Biochemist: The target is the XRE-family helix-turn-helix domain of a DNA-binding transcriptional regulator from Eubacterium aggregans: MNSRIKEIRKSLNMTQDEFGKKIGVARNSVASYEIGRRTPTEAIILSICREFRVNEEWFRTGAGDMFIAMNEDEEIAAFCGDLCAGSDPLIAKIVLYYARLSDEDKAFVRRMIEDLGHLVQ

The starting binder is an antibody Fv: VH: EVQLEESGPELVKPGASVKISCKASGYTITDYPMNWLRQKPGQGLEWIGWVKEDYTAYNEKFKDKATLTADTSSSIVYMHLSSLTSDDNAVYFCTRFDFGIGLDYWGEGTLLTVSS VL: DILMTQTPLSLPVSLGDQASISCRSSQSLLDDKGNNYLEWYLQKPGQSPTLLIYKGSNRFSGVPDRFSGSGSGTDFTLKISRVEAEDLGVYYCFQGYSDDLTFGAGTKLEVK

The predicted pose of the binder on its target:
């Protein structure tokens, strides 16, 4: 379990200080967990799993995947958050343009996209 | 046999820095944290921090005073102490921490004297 | 930080007497597996400290059986059944439970 804390942190490209701040522990605590000097409490284990979407069974036993997969709604929410942060200004403009269309024009654009999807299948 | 050999006594001027070494032999230093402690004349033991490879932990009191590093290829641990004053006059110990036991092997201590 | 309080700070004894040293921590040192992360160290005059007791009650290799540790959680005791001249020095309790390692202030065991 303790060595998997480092795997999580490195997978997320986080420092020990950043990781500790997310779960409410000091940097020294994160260092102690990763080298096996201390074992996290149940509260800390659950906090890690919640904050970083870690598979609890994997964290405790090594079985399964490290992270819990996002469903489609969660993927969309993450993508929209990235757009608001400025990740792809062109796509953000396209989304805004579509949002400002009349209902009739939106319906037309949706039909075009569906038709294109059939052509590429 | 596990042995921890500290560098010899240091005499320095106020405001200077010093780097104290602890050479480990008889074990693989990447397996155990190396701790540094301070003991002022006639006083008790204070924990400064520990280092294991690139992992460090510090007593908040010393976080701006001490920097711990390890050279695993030479099996030497270093403690750098900055901005020295007479308050830093002490013996400094390195000691190995075995998680299942405790501080099981100790250096002989390094006397640091900051002349005022 | 876990505060470690030792009593007494000075313990004069006659050789052959029993000695008893108390250590109290501000927080429990007991983990969920039943281990107490409390250690006892002896520092003889002019020497480095040496480990005597770990996990509250286990004698370290080479430590005479006249040394015994007891207690759990926040209250710990070191006993020496018959004090010998080689036992004189300063005794420290130490906690390795938290991230910030702390020692007690020490108990000086000395001849009356």
């Amino acid at each position: 379990m303790n060595s998997r804390i480092k795997e999580i942190r490195k997978s997320l490209n986080m420092t020990q200080d950043e990781f500790g701040k997310k779960i409410g522990v000091a940097r020294n605590s994160v260092a102690s967990y990763e080298i096996g000097r201390r074992t996290p409490t149940e509260a800390i284990i659950l906090s890690i799993c919640r904050e970083f979407r870690v598979n609890e069974e994997w964290f405790r036993t090594g079985a399964g995947d490290m992270f819990i997969a996002m469903n489609e709604d969660e993927e969309i929410a993450a993508f929209c958050g990235d757009l608001c942060a400025g990740s792809d200004p062109l796509i953000a403009k396209i989304v805004l343009y579509y949002a400002r269309l009349s209902d009739e024009d939106k319906a037309f654009v949706r039909r075009m996209i569906e038709d294109l999807g059939h052509l590429v299948q | 046999e596990v042995q921890l050999e500290e560098s010899g006594p240091e005499l320095v001027k106020p405001g200077a820095s010093v780097k104290i070494s602890c050479k480990a032999s008889g074990y693989t230093i990447t397996d155990y944290p190396m701790n540094w402690l301070r003991q002022k004349p006639g006083q008790g033991l204070e924990w400064i921090g520990w280092v294991k490879e690139d992992y460090t932990a510090y007593n908040e009191k010393f976080k701006d005073k001490a920097t711990l590093t390890a050279d695993t290829s030479s099996s030497i641990v270093y403690m750098h102490l900055s901005s020295l004053t007479s308050d830093d006059n002490a013996v400094y110990f390195c000691t190995r921490f075995d998680f299942g036991i405790g501080l099981d092997y100790w250096g002989e201590g390094t006397l640091l004297t900051v002349s005022s | 930080d876990i505060l470690m309080t030792q009593t007494p700070l000075s313990l004069p004894v006659s050789l052959g007497d029993q000695a008893s040293i108390s250590c109290r921590s501000s927080q429990s040192l007991l983990d969920d597996k039943g281990n107490n992360y409390l250690e006892w160290y002896l520092q003889k005059p002019g020497q480095s400290p040496t480990l005597l007791i770990y996990k509250g009650s286990n004698r370290f290799s080479g430590v005479p059986d006249r040394f015994s540790g007891s207690g759990s959680g926040t209250d710990f005791t070191l006993k020496i059944s018959r004090v010998e001249a080689e036992d004189l020095g300063v005794y420290y309790c130490f906690q390795g439970y938290s991230d910030d390692l702390t020692f007690g202030a020490g108990t000086k065991l000395e001849v009356k």

Where do they meet?

Structural biologist: At helical residues including Lys6, Gln16, Arg27, Asn28, Ser29, Ala31, Ser32, Glu34 and Ile35, and the loop from Gly36 to Thr39. Target residues go unprefixed, H: and L: mark the antibody's heavy and light chains, and each chain is numbered sequentially. All structures and binding effects here are computed, not measured.

Biochemist: Briefly, what does H:Trp50 to Ile do to binding?

Structural biologist: Impairs it, in the prediction. This CDR-H2 tryptophan rests against Ala31 and Ile35, and the mutant cannot be placed reliably. Isoleucine is hydrophobic too, but probably too small to cover that patch.

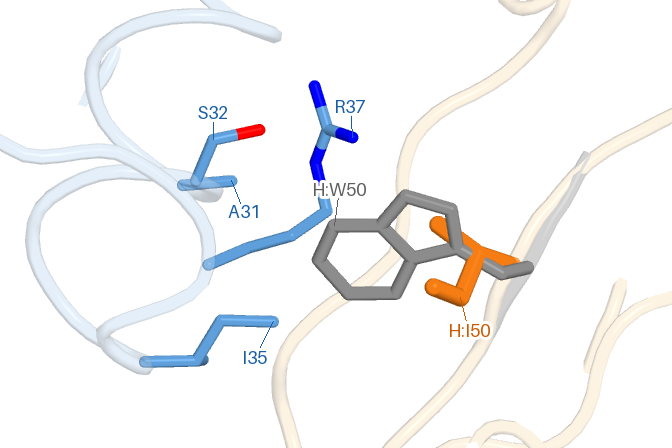
H:Trp50 to Ile, overlaid on the earlier pose near Ala31 and Ile35, with the old side chain gray, the new one orange and target residues blue. Here and below, any dashes link polar atoms that lie close in one sampled model; only those that persist from model to model count as bonds in the text.

Biochemist: Do H:Tyr55 to Asn and H:Phe99 to Leu together hurt binding?

Structural biologist: No, they are predicted to help, and this mutant becomes the incumbent, the design to beat. In CDR-H2, tyrosine hydrogen-bonds to Lys6 and Glu34; asparagine bonds to Gln16 and Glu34, still touching Ala31 and Ile35. In CDR-H3, phenylalanine touches Ile35, Gly36 and Arg37, leucine only Arg37. H:Asp54 gains a salt bridge to Lys6 and H:Pro33 reaches Ile35, while H:Thr56 loses a bond to Arg27. I cannot divide the credit between the replacements.

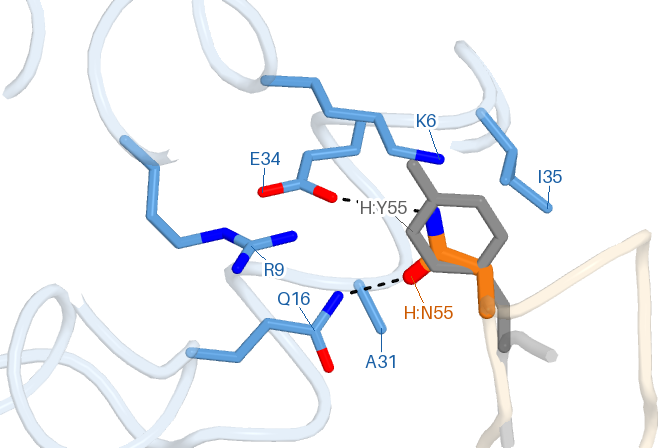
H:Tyr55 to Asn, with Lys6, Gln16 and Glu34.

Biochemist: How would binding shift with H:Trp50 to Tyr?

Structural biologist: It would likely weaken sharply. Tryptophan's contacts with Ala31, Ser32 and Ile35 give way to an uncertain pose. An aromatic ring alone seems insufficient here.

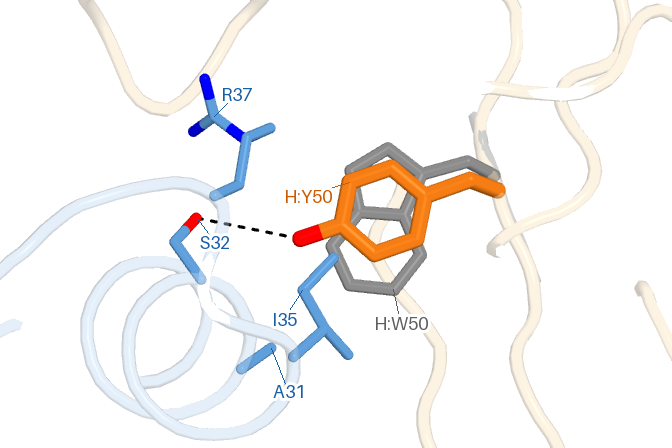
H:Trp50 to Tyr, with Ala31, Ser32 and Ile35.

Biochemist: What's the outcome of L:Gly96 to Thr?

Structural biologist: A predicted improvement, and it carries forward. Both residues make a backbone hydrogen bond to Arg37, so the contacts don't explain the gain. Threonine may restrain CDR-L3 where glycine leaves it flexible.

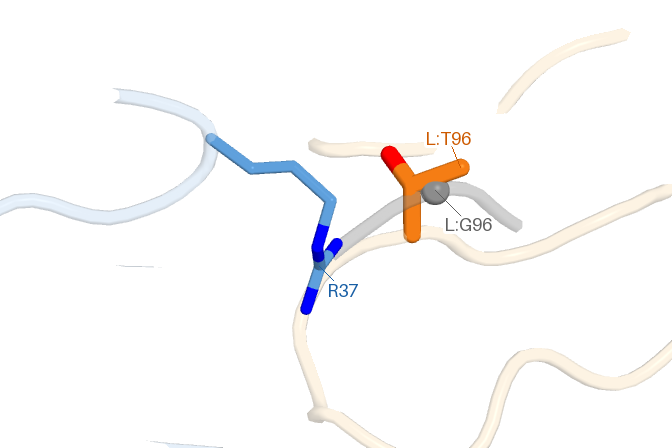
L:Gly96 to Thr, beside Arg37.

Biochemist: Your best estimate: does H:Phe97 to Tyr strengthen, weaken or preserve binding?

Structural biologist: Preserves it, by this estimate, so the incumbent stays. This CDR-H3 phenylalanine lies against Arg37, while tyrosine keeps no consistent contact. That ring contact apparently contributes little.

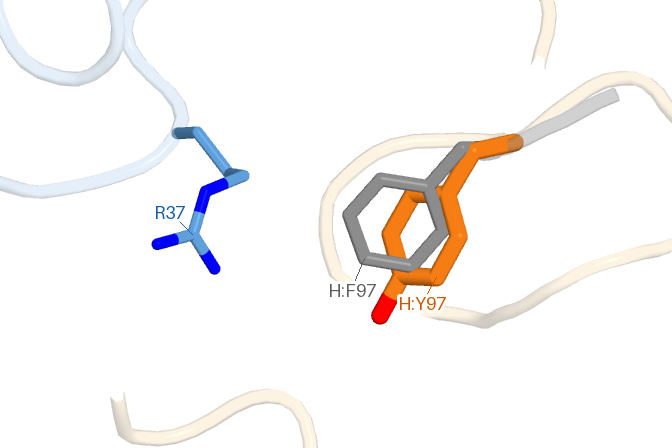
H:Phe97 to Tyr, beside Arg37.

Biochemist: Briefly, H:Asn55 to Arg?

Structural biologist: Severely impairs predicted binding. Asparagine bonds to Gln16 and Glu34, whereas the mutant has no dependable pose. A long cationic side chain may crowd this spot and repel Lys6.

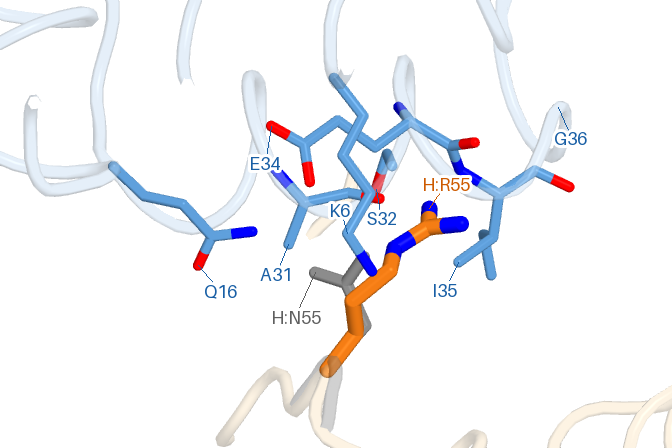
H:Asn55 to Arg, overlaid on the earlier pose near Lys6, Gln16 and Glu34.

Biochemist: Does L:Asp99 to Trp hurt?

Structural biologist: Yes, badly, in the model. This CDR-L3 aspartate hydrogen-bonds to Ser29 and Ser32 and forms salt bridges with Arg37 and Arg38. Tryptophan only touches Asn28, and H:Trp50 loses Ser32. Bulk seems a poor substitute for a carboxylate among serines and arginines.

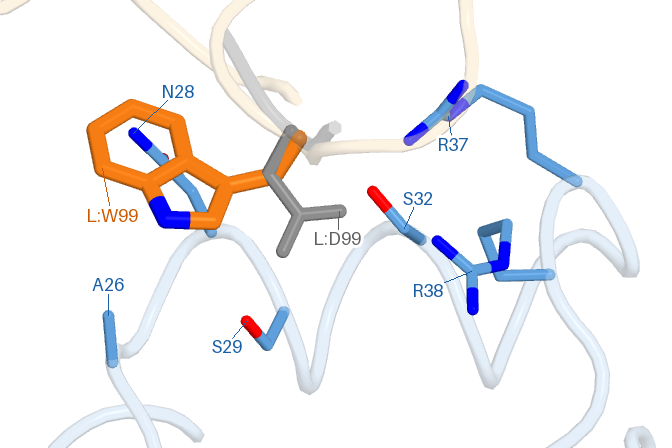
L:Asp99 to Trp, with Ser29, Ser32, Arg37 and Arg38.

Biochemist: How would binding shift with L:Leu101 to Phe?

Structural biologist: It would probably strengthen, giving a new incumbent. This CDR-L3 leucine only grazes Arg37, while phenylalanine settles against it, plausibly through a cation-pi interaction. L:Asp100 gains a hydrogen bond to Asn28, although H:Asn55 lets go of Glu34, H:Pro33 of Ile35 and H:Trp50 of Ser32.

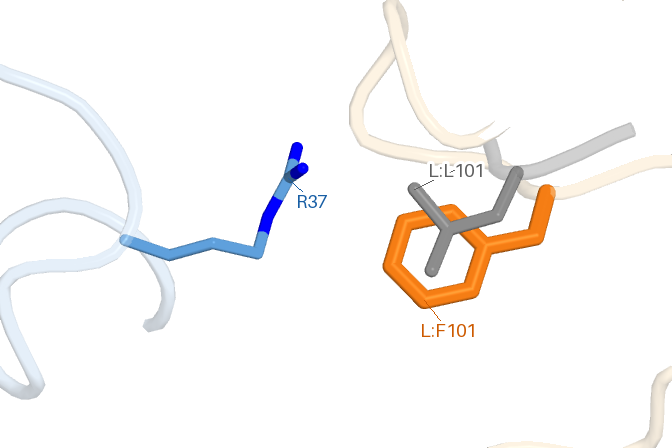
L:Leu101 to Phe, beside Arg37.

Biochemist: What's the outcome of H:Leu99 to Ile?

Structural biologist: No meaningful shift is predicted, and leucine stays. Both isomers lean on Arg37, so branching seems to matter little here.

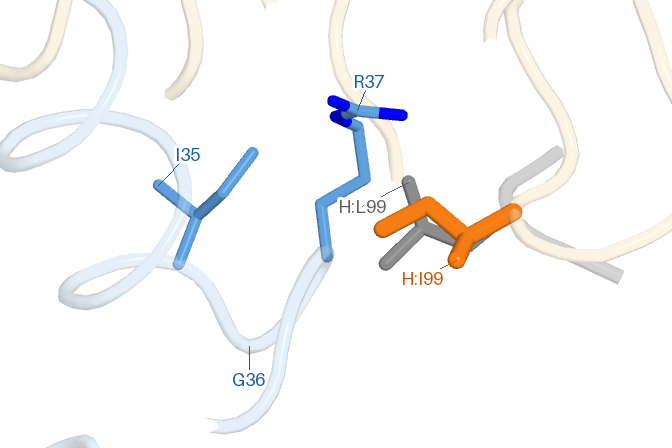
H:Leu99 to Ile, with Ile35, Gly36 and Arg37.

Biochemist: And your estimate for H:Asn55 to Tyr, restoring the starting residue?

Structural biologist: It weakens binding greatly, by this estimate. Tyrosine trades asparagine's hydrogen bond to Gln16 for one to Lys6, and touches Glu34 as well as Ile35, so extra contact is no guarantee. Taken with arginine, this suggests the position prefers a compact polar residue, at least in this background.

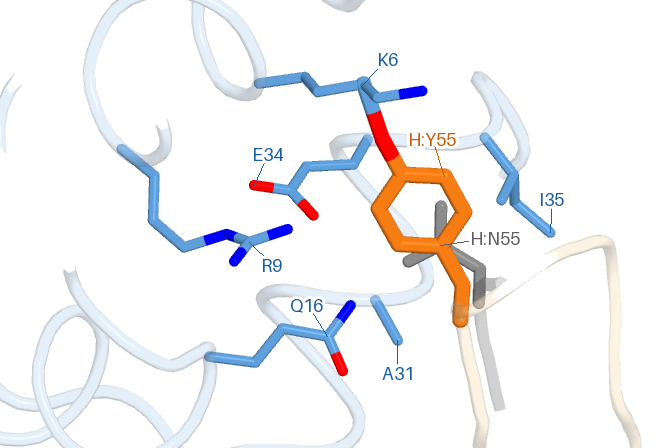
H:Asn55 to Tyr, with Lys6, Gln16, Glu34 and Ile35.

Biochemist: Briefly, H:Asp54 to Tyr?

Structural biologist: Impairs binding, as modelled. The CDR-H2 aspartate pairs with Lys6, and tyrosine finds no lasting partner. The lost salt bridge is the likely cost.

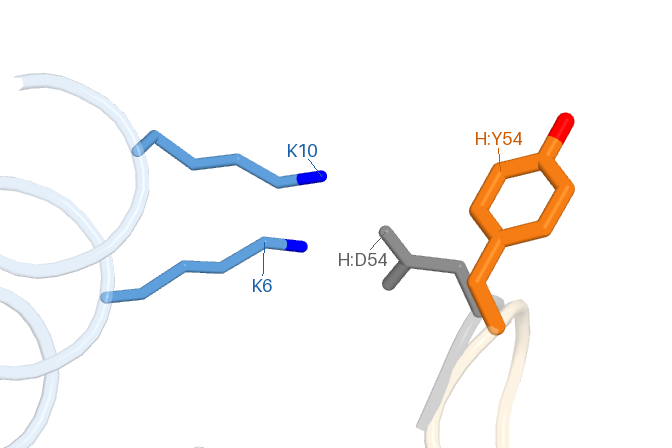
H:Asp54 to Tyr, with Lys6 and Lys10.

Biochemist: Does L:Phe101 to Trp hurt?

Structural biologist: Yes, it is expected to. Either ring meets Arg37, and H:Asn55 even regains its bond to Glu34, so the contacts leave this unexplained. Perhaps phenylalanine fills a space that leucine underfills and tryptophan crowds.

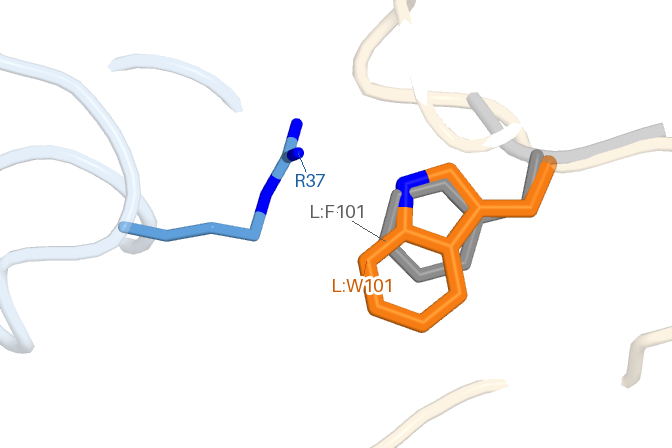
L:Phe101 to Trp, beside Arg37.

Biochemist: How would binding shift with H:Ala57 to Pro?

Structural biologist: It would likely weaken, by prediction. Alanine touches Asn28, and proline adds Ala31. H:Asn55 leaves Ile35 for Ala31, bonding to its backbone. Proline's rigid ring may distort CDR-H2.

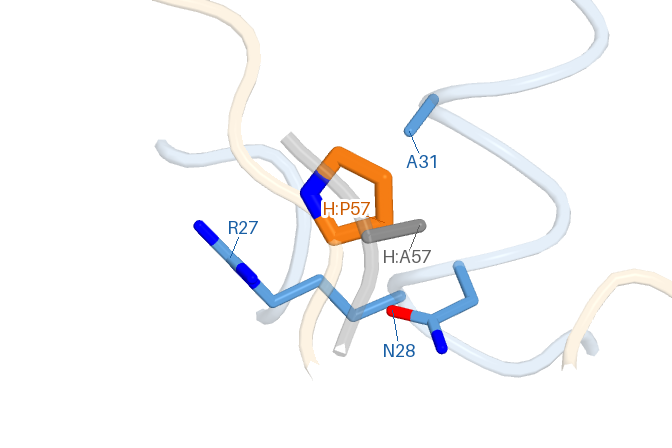
H:Ala57 to Pro, with Arg27, Asn28 and Ala31.

Biochemist: What's the outcome of H:Phe97 to Glu?

Structural biologist: A computed improvement, making this the incumbent. A ring resting on Arg37 becomes a salt bridge to it, and H:Trp50 now reaches Arg37 too. The backbone bonds of L:Thr96 and L:Ser98 switch from Arg37 to Arg38, and L:Asp99 gives up its Arg37 bridge. Each arginine now has its own acid, which may explain why charge helps where tyrosine changes little.

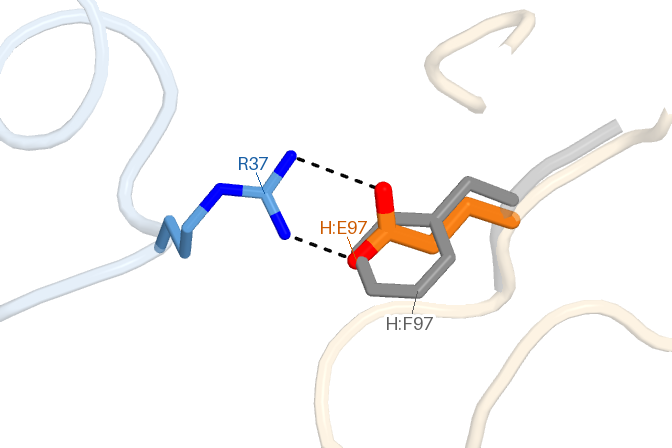
H:Phe97 to Glu, beside Arg37.

Biochemist: What do you estimate for H:Trp50 to Asp?

Structural biologist: Much weaker binding, by this estimate. Aspartate bridges to Arg37 but abandons tryptophan's contacts with Ala31 and Ile35. Although H:Pro33 and H:Asn55 pick up those residues, H:Ala57 loses Asn28, and L:Asp99 loses its Ser32 bond and some contact with Arg38. As with isoleucine and tyrosine, the broad indole seems to be missed.

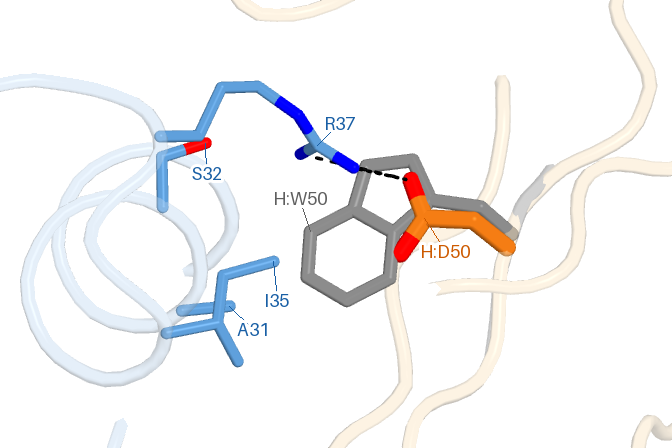
H:Trp50 to Asp, with Ala31, Ile35 and Arg37.

Biochemist: Briefly, H:Pro33 to Glu together with H:Leu99 to Asp?

Structural biologist: The pair impairs predicted binding. The CDR-H1 proline only skims Ile35 and Arg37, and leucine rests on Arg37. Both new acids bridge to Arg37 and the glutamate touches Ile35, but H:Trp50 loses Arg37. With H:Glu97 already there, the acids may repel one another, though neither replacement can be blamed alone.

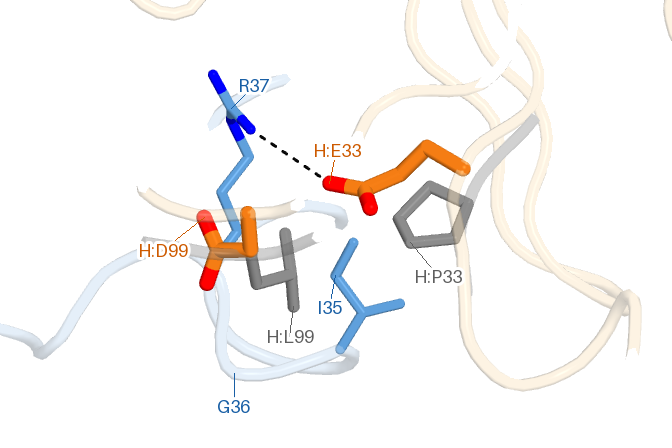
H:Pro33 to Glu and H:Leu99 to Asp, with Ile35, Gly36 and Arg37.

Biochemist: Which design comes out best overall?

Structural biologist: The one carrying H:Tyr55 to Asn, H:Phe97 to Glu, H:Phe99 to Leu, L:Gly96 to Thr and L:Leu101 to Phe. It is predicted to bind far better than the start, with a confidently modelled interface: VH: EVQLEESGPELVKPGASVKISCKASGYTITDYPMNWLRQKPGQGLEWIGWVKEDNTAYNEKFKDKATLTADTSSSIVYMHLSSLTSDDNAVYFCTREDLGIGLDYWGEGTLLTVSS VL: DILMTQTPLSLPVSLGDQASISCRSSQSLLDDKGNNYLEWYLQKPGQSPTLLIYKGSNRFSGVPDRFSGSGSGTDFTLKISRVEAEDLGVYYCFQTYSDDFTFGAGTKLEVK

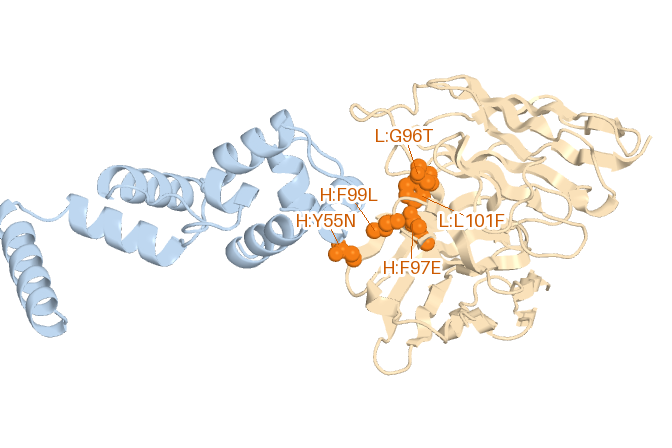
The final complex, with the target pale blue, the binder pale orange and the changed side chains as orange spheres.

Biochemist: So what does this target want from a binder?

Structural biologist: The predictions favor an acid for each of three basic residues: H:Asp54 for Lys6, H:Glu97 for Arg37 and L:Asp99 for Arg38, the last also bonding to Ser29 and Ser32. They favor H:Trp50 over Ala31 and Ile35, and compact, polar H:Asn55 beside Gln16. Around Arg37 they favor L:Phe101, with leucine or isoleucine at H:99, and nearby they prefer threonine to glycine at L:96. Backbone hydrogen bonds from CDR-H2 to Arg27 and Asn28, and from CDR-L3 to Arg38, complete the interface.

They disfavor shrinking H:Trp50, long or bulky residues at H:55, aromatics in place of H:Asp54 or L:Asp99, proline at H:57, tryptophan at L:101, and crowding more acids around Arg37 once it has a partner.